The starting design is a 64-residue helical minibinder, and its target is an EthD domain-containing protein from Aspergillus.

Target sequence: MCDKSNLPTPKPLIRVSSFFTRHPSLSKADFDKYWREVHGPLVLNSKIYSEAKILQYSQVHNRQDLTEAAAKLGPRPLDFEWDACSEMYFHSWEDYEKFATSEEMRDVLGPDGARILCPERGVRVMVTLVDPLVASVL

Starting binder sequence: MKEEFIEEAKKQGYSQEDAEELYELYRKRAKNTGVDPDDLKKLLKYLIFYGPANAEYVRAKRAQ

Structure prediction before any mutation:
């Protein structure tokens, strides 16, 4: 007898997608370089990154050519402007809260991010529950 | 609440002019991100987290 009540489903995860546009003083090339080479490692090497047990951290780039190609297939593009999305996965809401309210976020990560994001447009945040139906290969 | 924001920003060392421009910046940011632009606590949080870089931004924009 296969007892399906004992087969765990993959645990849901908290995905945080933070969308922003680049600071108007930066070219796209300068933004991309700083984000990848300075800001990203600053996040990865922070104490809070480990303490919040972040499962995945991705820098997502808006490709206008891909968006335009996809629109020809039928779907509308997103209805707000964005250049970049910082995407993070957490085990729980509590882990995300710890990260977002940490002293390192206040004193280091947030201020560094302020150097590269558009001050007027700010950051739009989507916090979602993710049911991984198939184990990720990423 | 503008007056309260400016008073707090001046306590933190911002000039009157910088505080006024930061207030307007943060109301615009709040509107653009779905945050209540009249929520003083939220606007002061922006100041705490982002103030130095954002002050440089408003000063640079003023100089243009």
């Amino acid at each position: 007898m296969c007892d399906k009540s004992n087969l765990p489903t993959p645990k849901p995860l908290i995905r945080v997608s933070s969308f922003f546009t680049r600071h108007p003083s930066l070219s796209k090339a300068d933004f991309d370089k700083y984000w990848r080479e300075v800001h990203g490692p600053l996040v990865l090497n922070s104490k809070i990154y480990s303490e919040a047990k972040i499962l995945q951290y991705s820098q997502v780039h808006n490709r206008q050519d891909l968006t335009e190609a996809a629109a020809k297939l039928g779907p509308r593009p997103l209805d707000f402007e964005w250049d970049a999305c910082s995407e993070m996965y957490f085990h729980s809401w509590e882990d995300y809260e710890k990260f977002a309210t940490s002293e390192e976020m206040r004193d280091v990560l947030g201020p560094d991010g302020a150097r590269i994001l558009c001050p007027e447009r700010g950051v739009r945040v989507m916090v979602t529950l993710v049911d991984p139906l198939v184990a990720s290969v990423l | 609440m503008k007056e309260e924001f400016i008073e707090e920003a001046k306590k933190q060392g911002y000039s009157q002019e910088d505080a006024e421009e930061l207030y307007e910046l943060y109301r615009k940011r709040a509107k653009n991100t779905g945050v209540d632009p009249d929520d003083l606590k939220k606007l002061l949080k922006y100041l705490i987290f982002y103030g130095p870089a954002n002050a440089e931004y408003v000063r640079a924009k003023r100089a243009q």

The binder rests on the target through its second and third helices. From helix 2, L25, K28, R29, N32 and T33 follow the target stretch P119 to R124, which is mostly loop. From helix 3, I48, F49, Y50 and A53 cover a helical patch formed by target M105, R106, G110 and A114, while Y57 and K61 reach target E120.

All structures and binding outcomes here are computed, with no affinity measurements behind them. Each candidate is compared with the parent sequence, meaning the best design up to that point.

## Candidate 1: Y57->E

Y57->E, in helix 3, gives a large loss in predicted binding. The parent's tyrosine lies against target H23, P119 and E120 and hydrogen bonds to E120. Glutamate removes the ring and brings a negative charge toward an acidic residue. Either could be responsible, but the candidate cannot be placed reliably on the target.

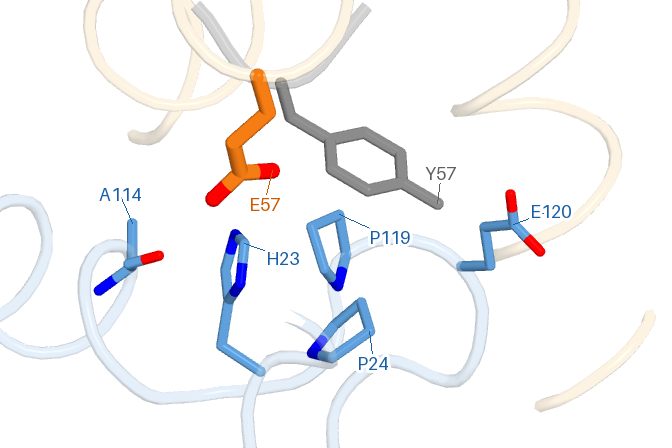
Y57->E overlaid on the parent's pose near target H23, P24, A114, P119 and E120, with the old side chain gray, the new one orange and target residues blue. Here and below, any dashes link polar atoms that lie close in one sampled model; a bond that most other predictions lack is treated as absent in the text.

## Candidate 2: N54->K

Predicted binding is sharply reduced by N54->K, also in helix 3. The asparagine only grazes target P119, and the lysine version has no dependable binding geometry. So faint a contact does not explain the loss, although a long, charged side chain may be hard to accommodate here.

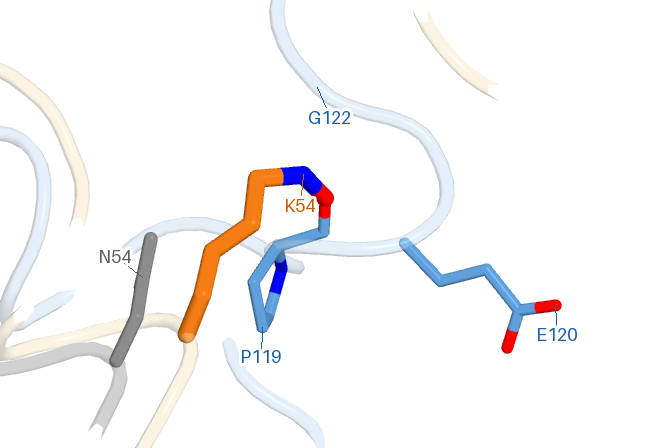
N54->K with target P119, E120 and G122.

## Candidate 3: K28->E

The helix 2 charge reversal K28->E brings a large predicted loss. In the parent, the lysine rests against target E120 and forms a salt bridge with it. Glutamate would turn that attraction into repulsion, a plausible cause, though the candidate's placement is too uncertain to confirm it.

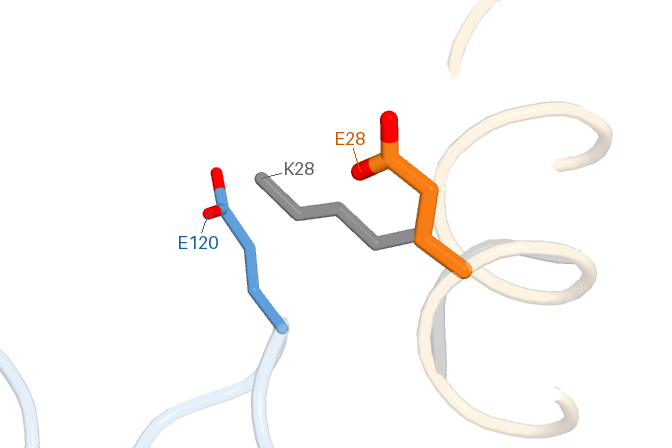
K28->E superimposed on the parent's pose, beside target E120.

## Candidate 4: L25->R

With L25->R, predicted binding is greatly reduced. This helix 2 leucine sits against target P119 and E120, offering a nonpolar surface to the proline ring. Arginine might in principle pair with E120, yet no credible complex emerges. Its length and charge probably suit this spot less well than leucine's compact shape.

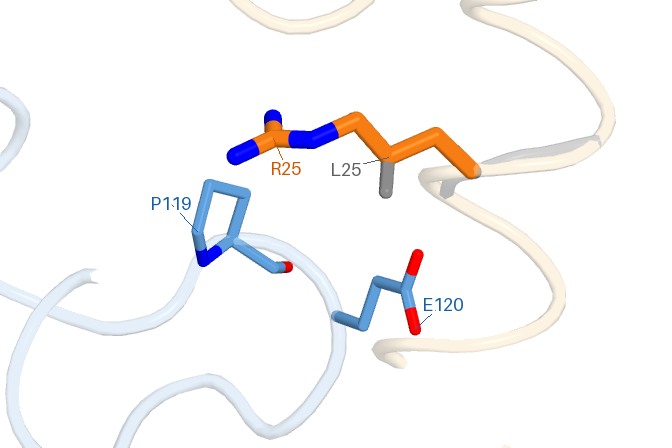
L25->R mapped onto the parent's pose, with target P119 and E120.

## Candidate 5: K28->F

K28->F reduces predicted binding. Phenylalanine still leans on target E120, but it cannot form the lysine's salt bridge, and binder N32 also loses contact with target R121. The loss is milder than with glutamate, which fits the idea that a neutral group beside E120 costs less than a like charge.

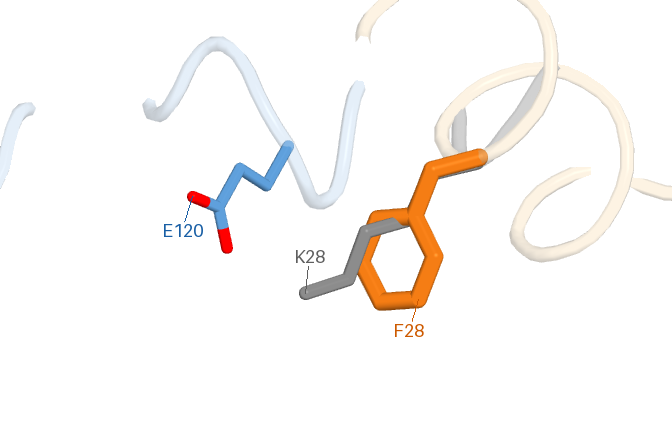
K28->F next to target E120.

## Candidate 6: F49->Y

Predicted binding is improved by F49->Y. Both rings lie against target M105 and R106 from helix 3, so the contacts do not account for the gain. The added hydroxyl may suit a site that borders a charged arginine, but no new hydrogen bond appears. Y49 is carried into the parent sequence.

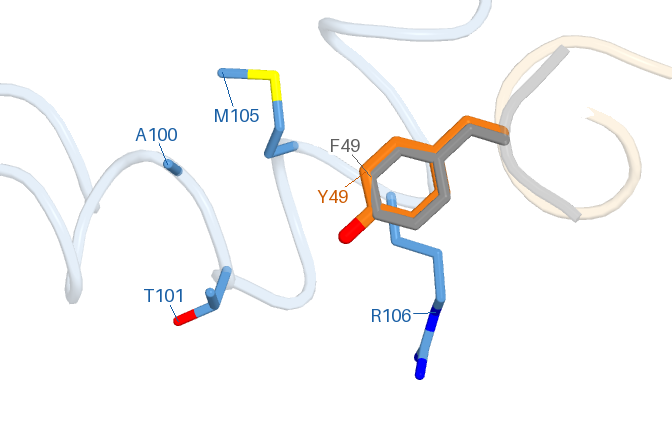
F49->Y among target A100, T101, M105 and R106.

## Candidate 7: L25->F

A large predicted loss follows L25->F. The leucine's fit against target P119 and E120 gives way to a complex with no trustworthy arrangement. Phenylalanine is hydrophobic too, so nonpolar character alone seems insufficient. Together with the arginine result, this suggests limited room for side chains larger than leucine.

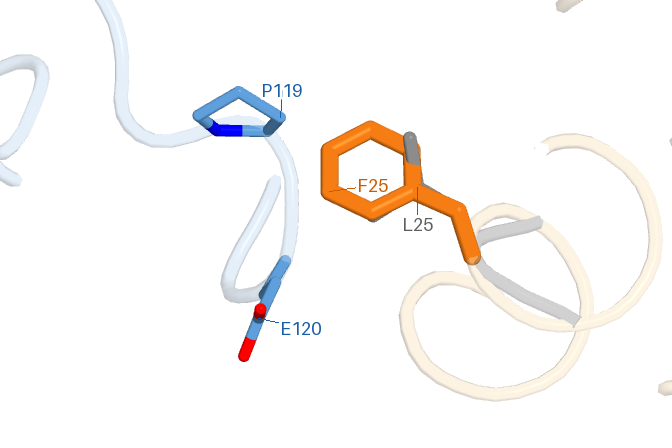
L25->F laid over the parent's pose at target P119 and E120.

## Candidate 8: N32->V

N32->V strongly reduces predicted binding. The helix 2 asparagine hydrogen bonds to the backbone of target E120 and rests against R121, while its own backbone bonds to R124. Valine retains only that backbone interaction. The missing amide is the likely cause, and valine's weak preference for helices may add to the cost.

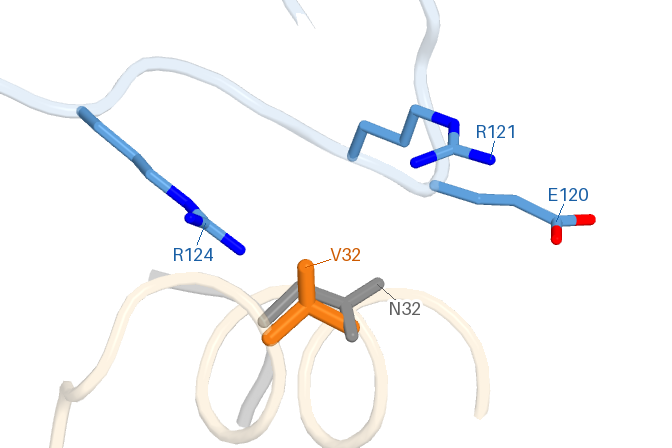
N32->V with target E120, R121 and R124.

## Candidate 9: Y49->W

Y49->W leaves predicted binding essentially unchanged. Tryptophan covers target M105 and R106 as tyrosine does, and binder Y57 picks up a contact with target P24. The site evidently has room for a larger ring but offers no clear reward for it. The parent keeps Y49.

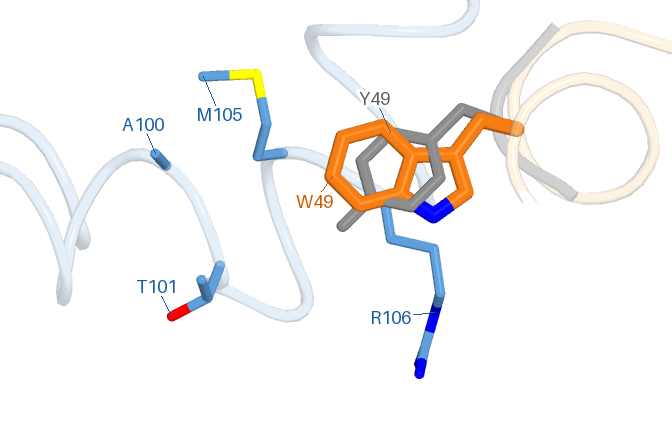
Y49->W beside target A100, T101, M105 and R106.

## Candidate 10: T33->E

T33->E, in helix 2, yields a predicted gain. Threonine simply rests on target G122, whereas glutamate keeps that contact and adds a hydrogen bond to the backbone of V123. A carboxylate on a flexible arm is well suited to reaching an exposed backbone NH, which probably explains the improvement.

Elsewhere, binder Y57 gains contact with target P24, and binder K28 leaves target E120, giving up its salt bridge. That pairing is therefore dispensable in this setting. E33 joins Y49 in the parent sequence.

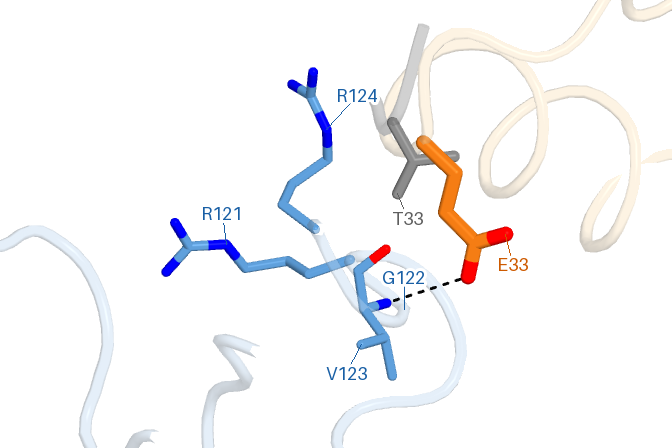
T33->E alongside target R121, G122, V123 and R124.

## Candidate 11: Y49->F

The reversion Y49->F reduces predicted binding. The ring stays on target M105 and R106, and binder E33 even gains a packing contact with target V123, so the contacts again give no explanation. Tyrosine now outperforms phenylalanine both with and without E33. Since tryptophan does about as well as tyrosine, a polar group on the ring or a little extra reach may be what helps.

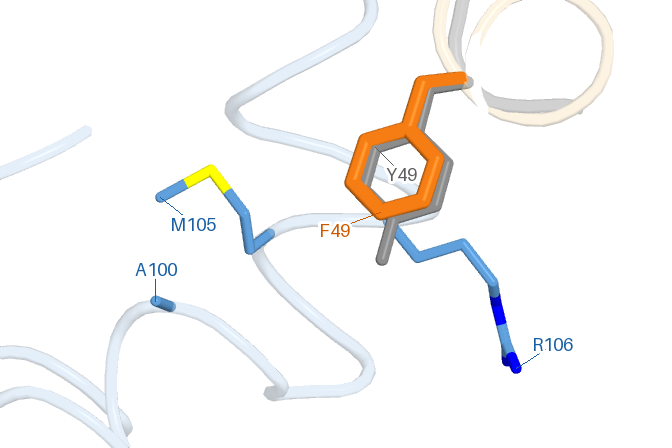
Y49->F near target A100, M105 and R106.

## Candidate 12: R29->Q

For R29->Q, the predicted loss is large. In the current parent, this helix 2 arginine lies against target G122, and with glutamine the binder has no well-defined placement. That modest contact hardly explains the size of the effect. Arginine's length, or its positive charge one turn from binder E33, could help organize this face of the helix.

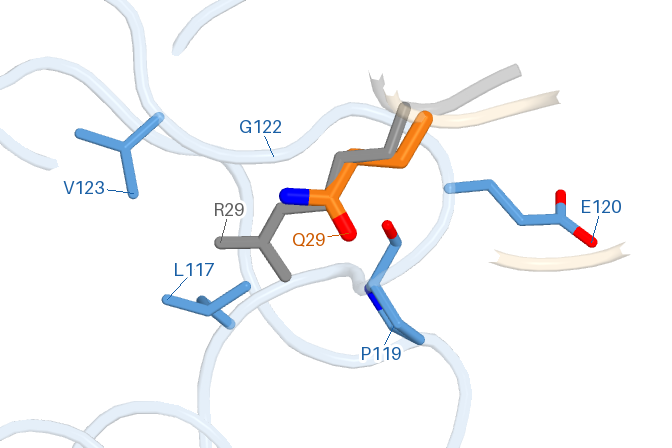
R29->Q with target L117, P119, E120, G122 and V123.

## Candidate 13: E33->Y

Predicted binding is heavily reduced with E33->Y. Glutamate lies on target G122 and bonds to the V123 backbone, while the tyrosine version finds no reliable position. A bulky, rigid ring probably cannot approach the loop as the carboxylate does, even though it carries a hydroxyl.

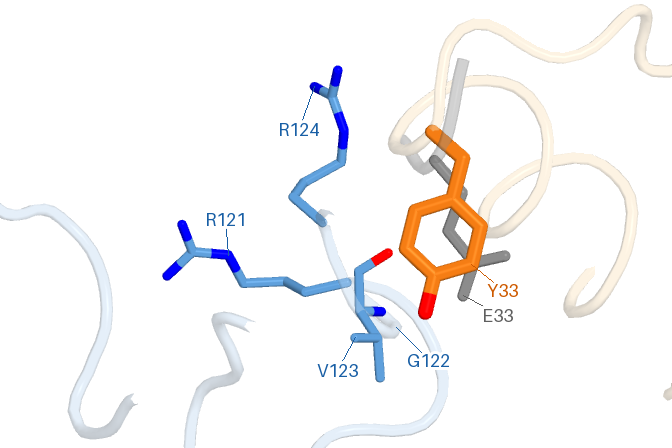
E33->Y overlaid on the parent's pose, with target R121, G122, V123 and R124.

## Candidate 14: E33->I

E33->I produces a large predicted loss, and the modelled complex is too uncertain to read. Isoleucine cannot make glutamate's hydrogen bond to the target V123 backbone. Threonine also lacks that bond yet supports a bound model, so placing a larger, wholly nonpolar group against the loop may carry its own penalty.

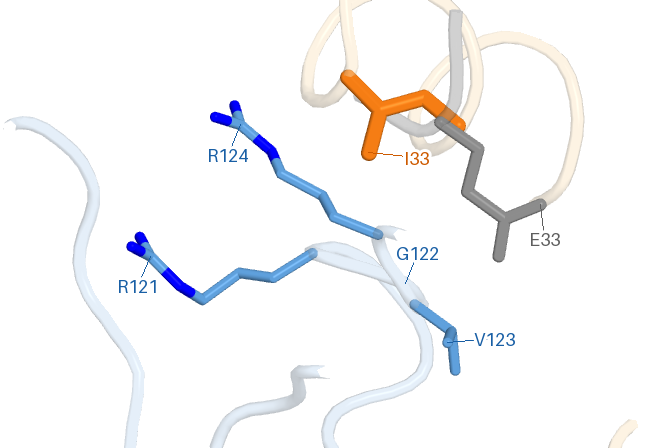
E33->I beside target R121, G122, V123 and R124.

## Candidate 15: I48->T

Predicted binding is about unchanged after I48->T. The smaller, more polar threonine still meets target R106 from helix 3, suggesting that this contact does not need isoleucine's full hydrophobic bulk. Binder K28 regains its contact and salt bridge with target E120, without a net benefit. I48 stays in the parent.

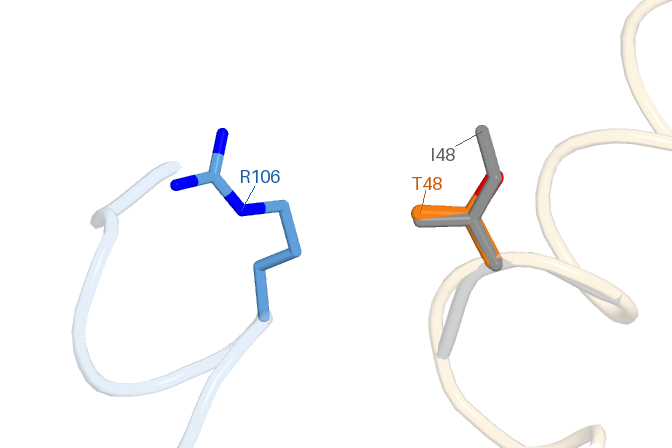
I48->T next to target R106.

## Candidate 16: Y57->V

Y57->V causes a large drop in predicted binding. The parent's tyrosine spans target P24, P119 and E120 and hydrogen bonds to E120, but valine only brushes H23 and P119. Binder K61 also loses its salt bridge to E120, and renewed contact between binder K28 and E120 does not compensate. With both valine and glutamate faring poorly, the site appears to need tyrosine's ring, its hydroxyl or both.

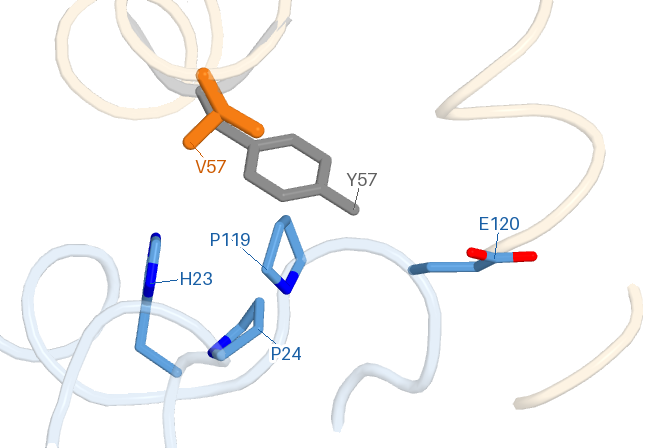
Y57->V among target H23, P24, P119 and E120.

## Candidate 17: L25->R

L25->R, this time in the parent carrying E33 and Y49, again greatly reduces predicted binding. Leucine still sits against target P119 and E120, and arginine again leaves the binder's position unresolved. The gains made elsewhere do not rescue it, which supports a local preference for a compact nonpolar side chain.

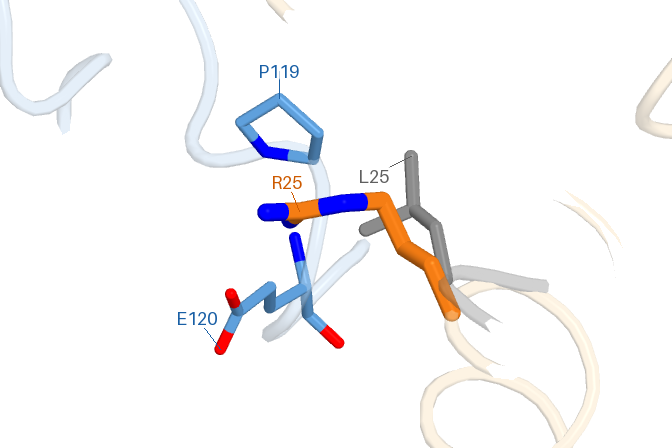
L25->R superimposed on the parent's pose near target P119 and E120.

## The resulting design

The best design overall carries T33->E/F49->Y. Its predicted binding is greatly improved over the start, and its interface is modelled with confidence.

Final binder sequence: MKEEFIEEAKKQGYSQEDAEELYELYRKRAKNEGVDPDDLKKLLKYLIYYGPANAEYVRAKRAQ

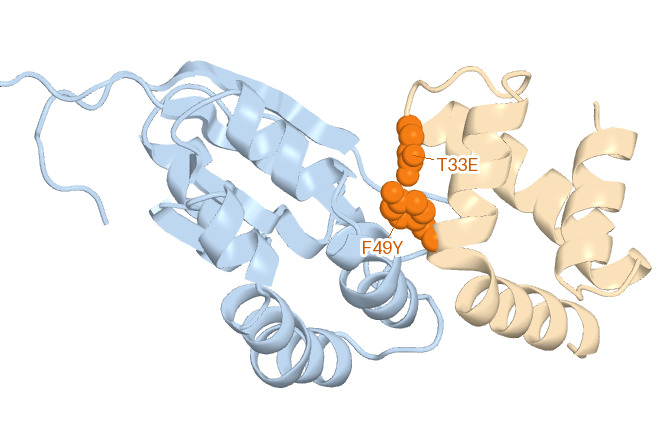
The whole final complex, with the target pale blue, the binder pale orange and the side chains that differ from the start as orange spheres.

## What this target wants from a binder

Along the target's P119 to V123 loop, the predictions favor close fit combined with hydrogen bonds to the backbone. On binder helix 2, that means a compact leucine at 25 against P119, arginine at 29 over G122, an asparagine amide at 32 for the E120 backbone and glutamate at 33 for the V123 backbone. From helix 3, tyrosine at 57 covers target P24 and P119 and bonds to E120, which also pairs with binder K61. Lysine is the preferred residue of those tried at 28, although its salt bridge comes and goes.

The target's helical patch appears more forgiving. Over M105 and R106, the predictions favor tyrosine or tryptophan above phenylalanine at binder position 49, and accept either isoleucine or threonine at 48. Binder Y50 and A53 cover the area around target G110 and A114, but these positions and K61 are untested by mutation.

The predictions argue against acidic residues facing target E120 from binder positions 28 or 57, larger side chains at 25, lysine at 54 and the shorter, neutral glutamine at 29. They also disfavor trading the hydrogen-bonding side chains at 32, 33 or 57 for hydrophobic ones.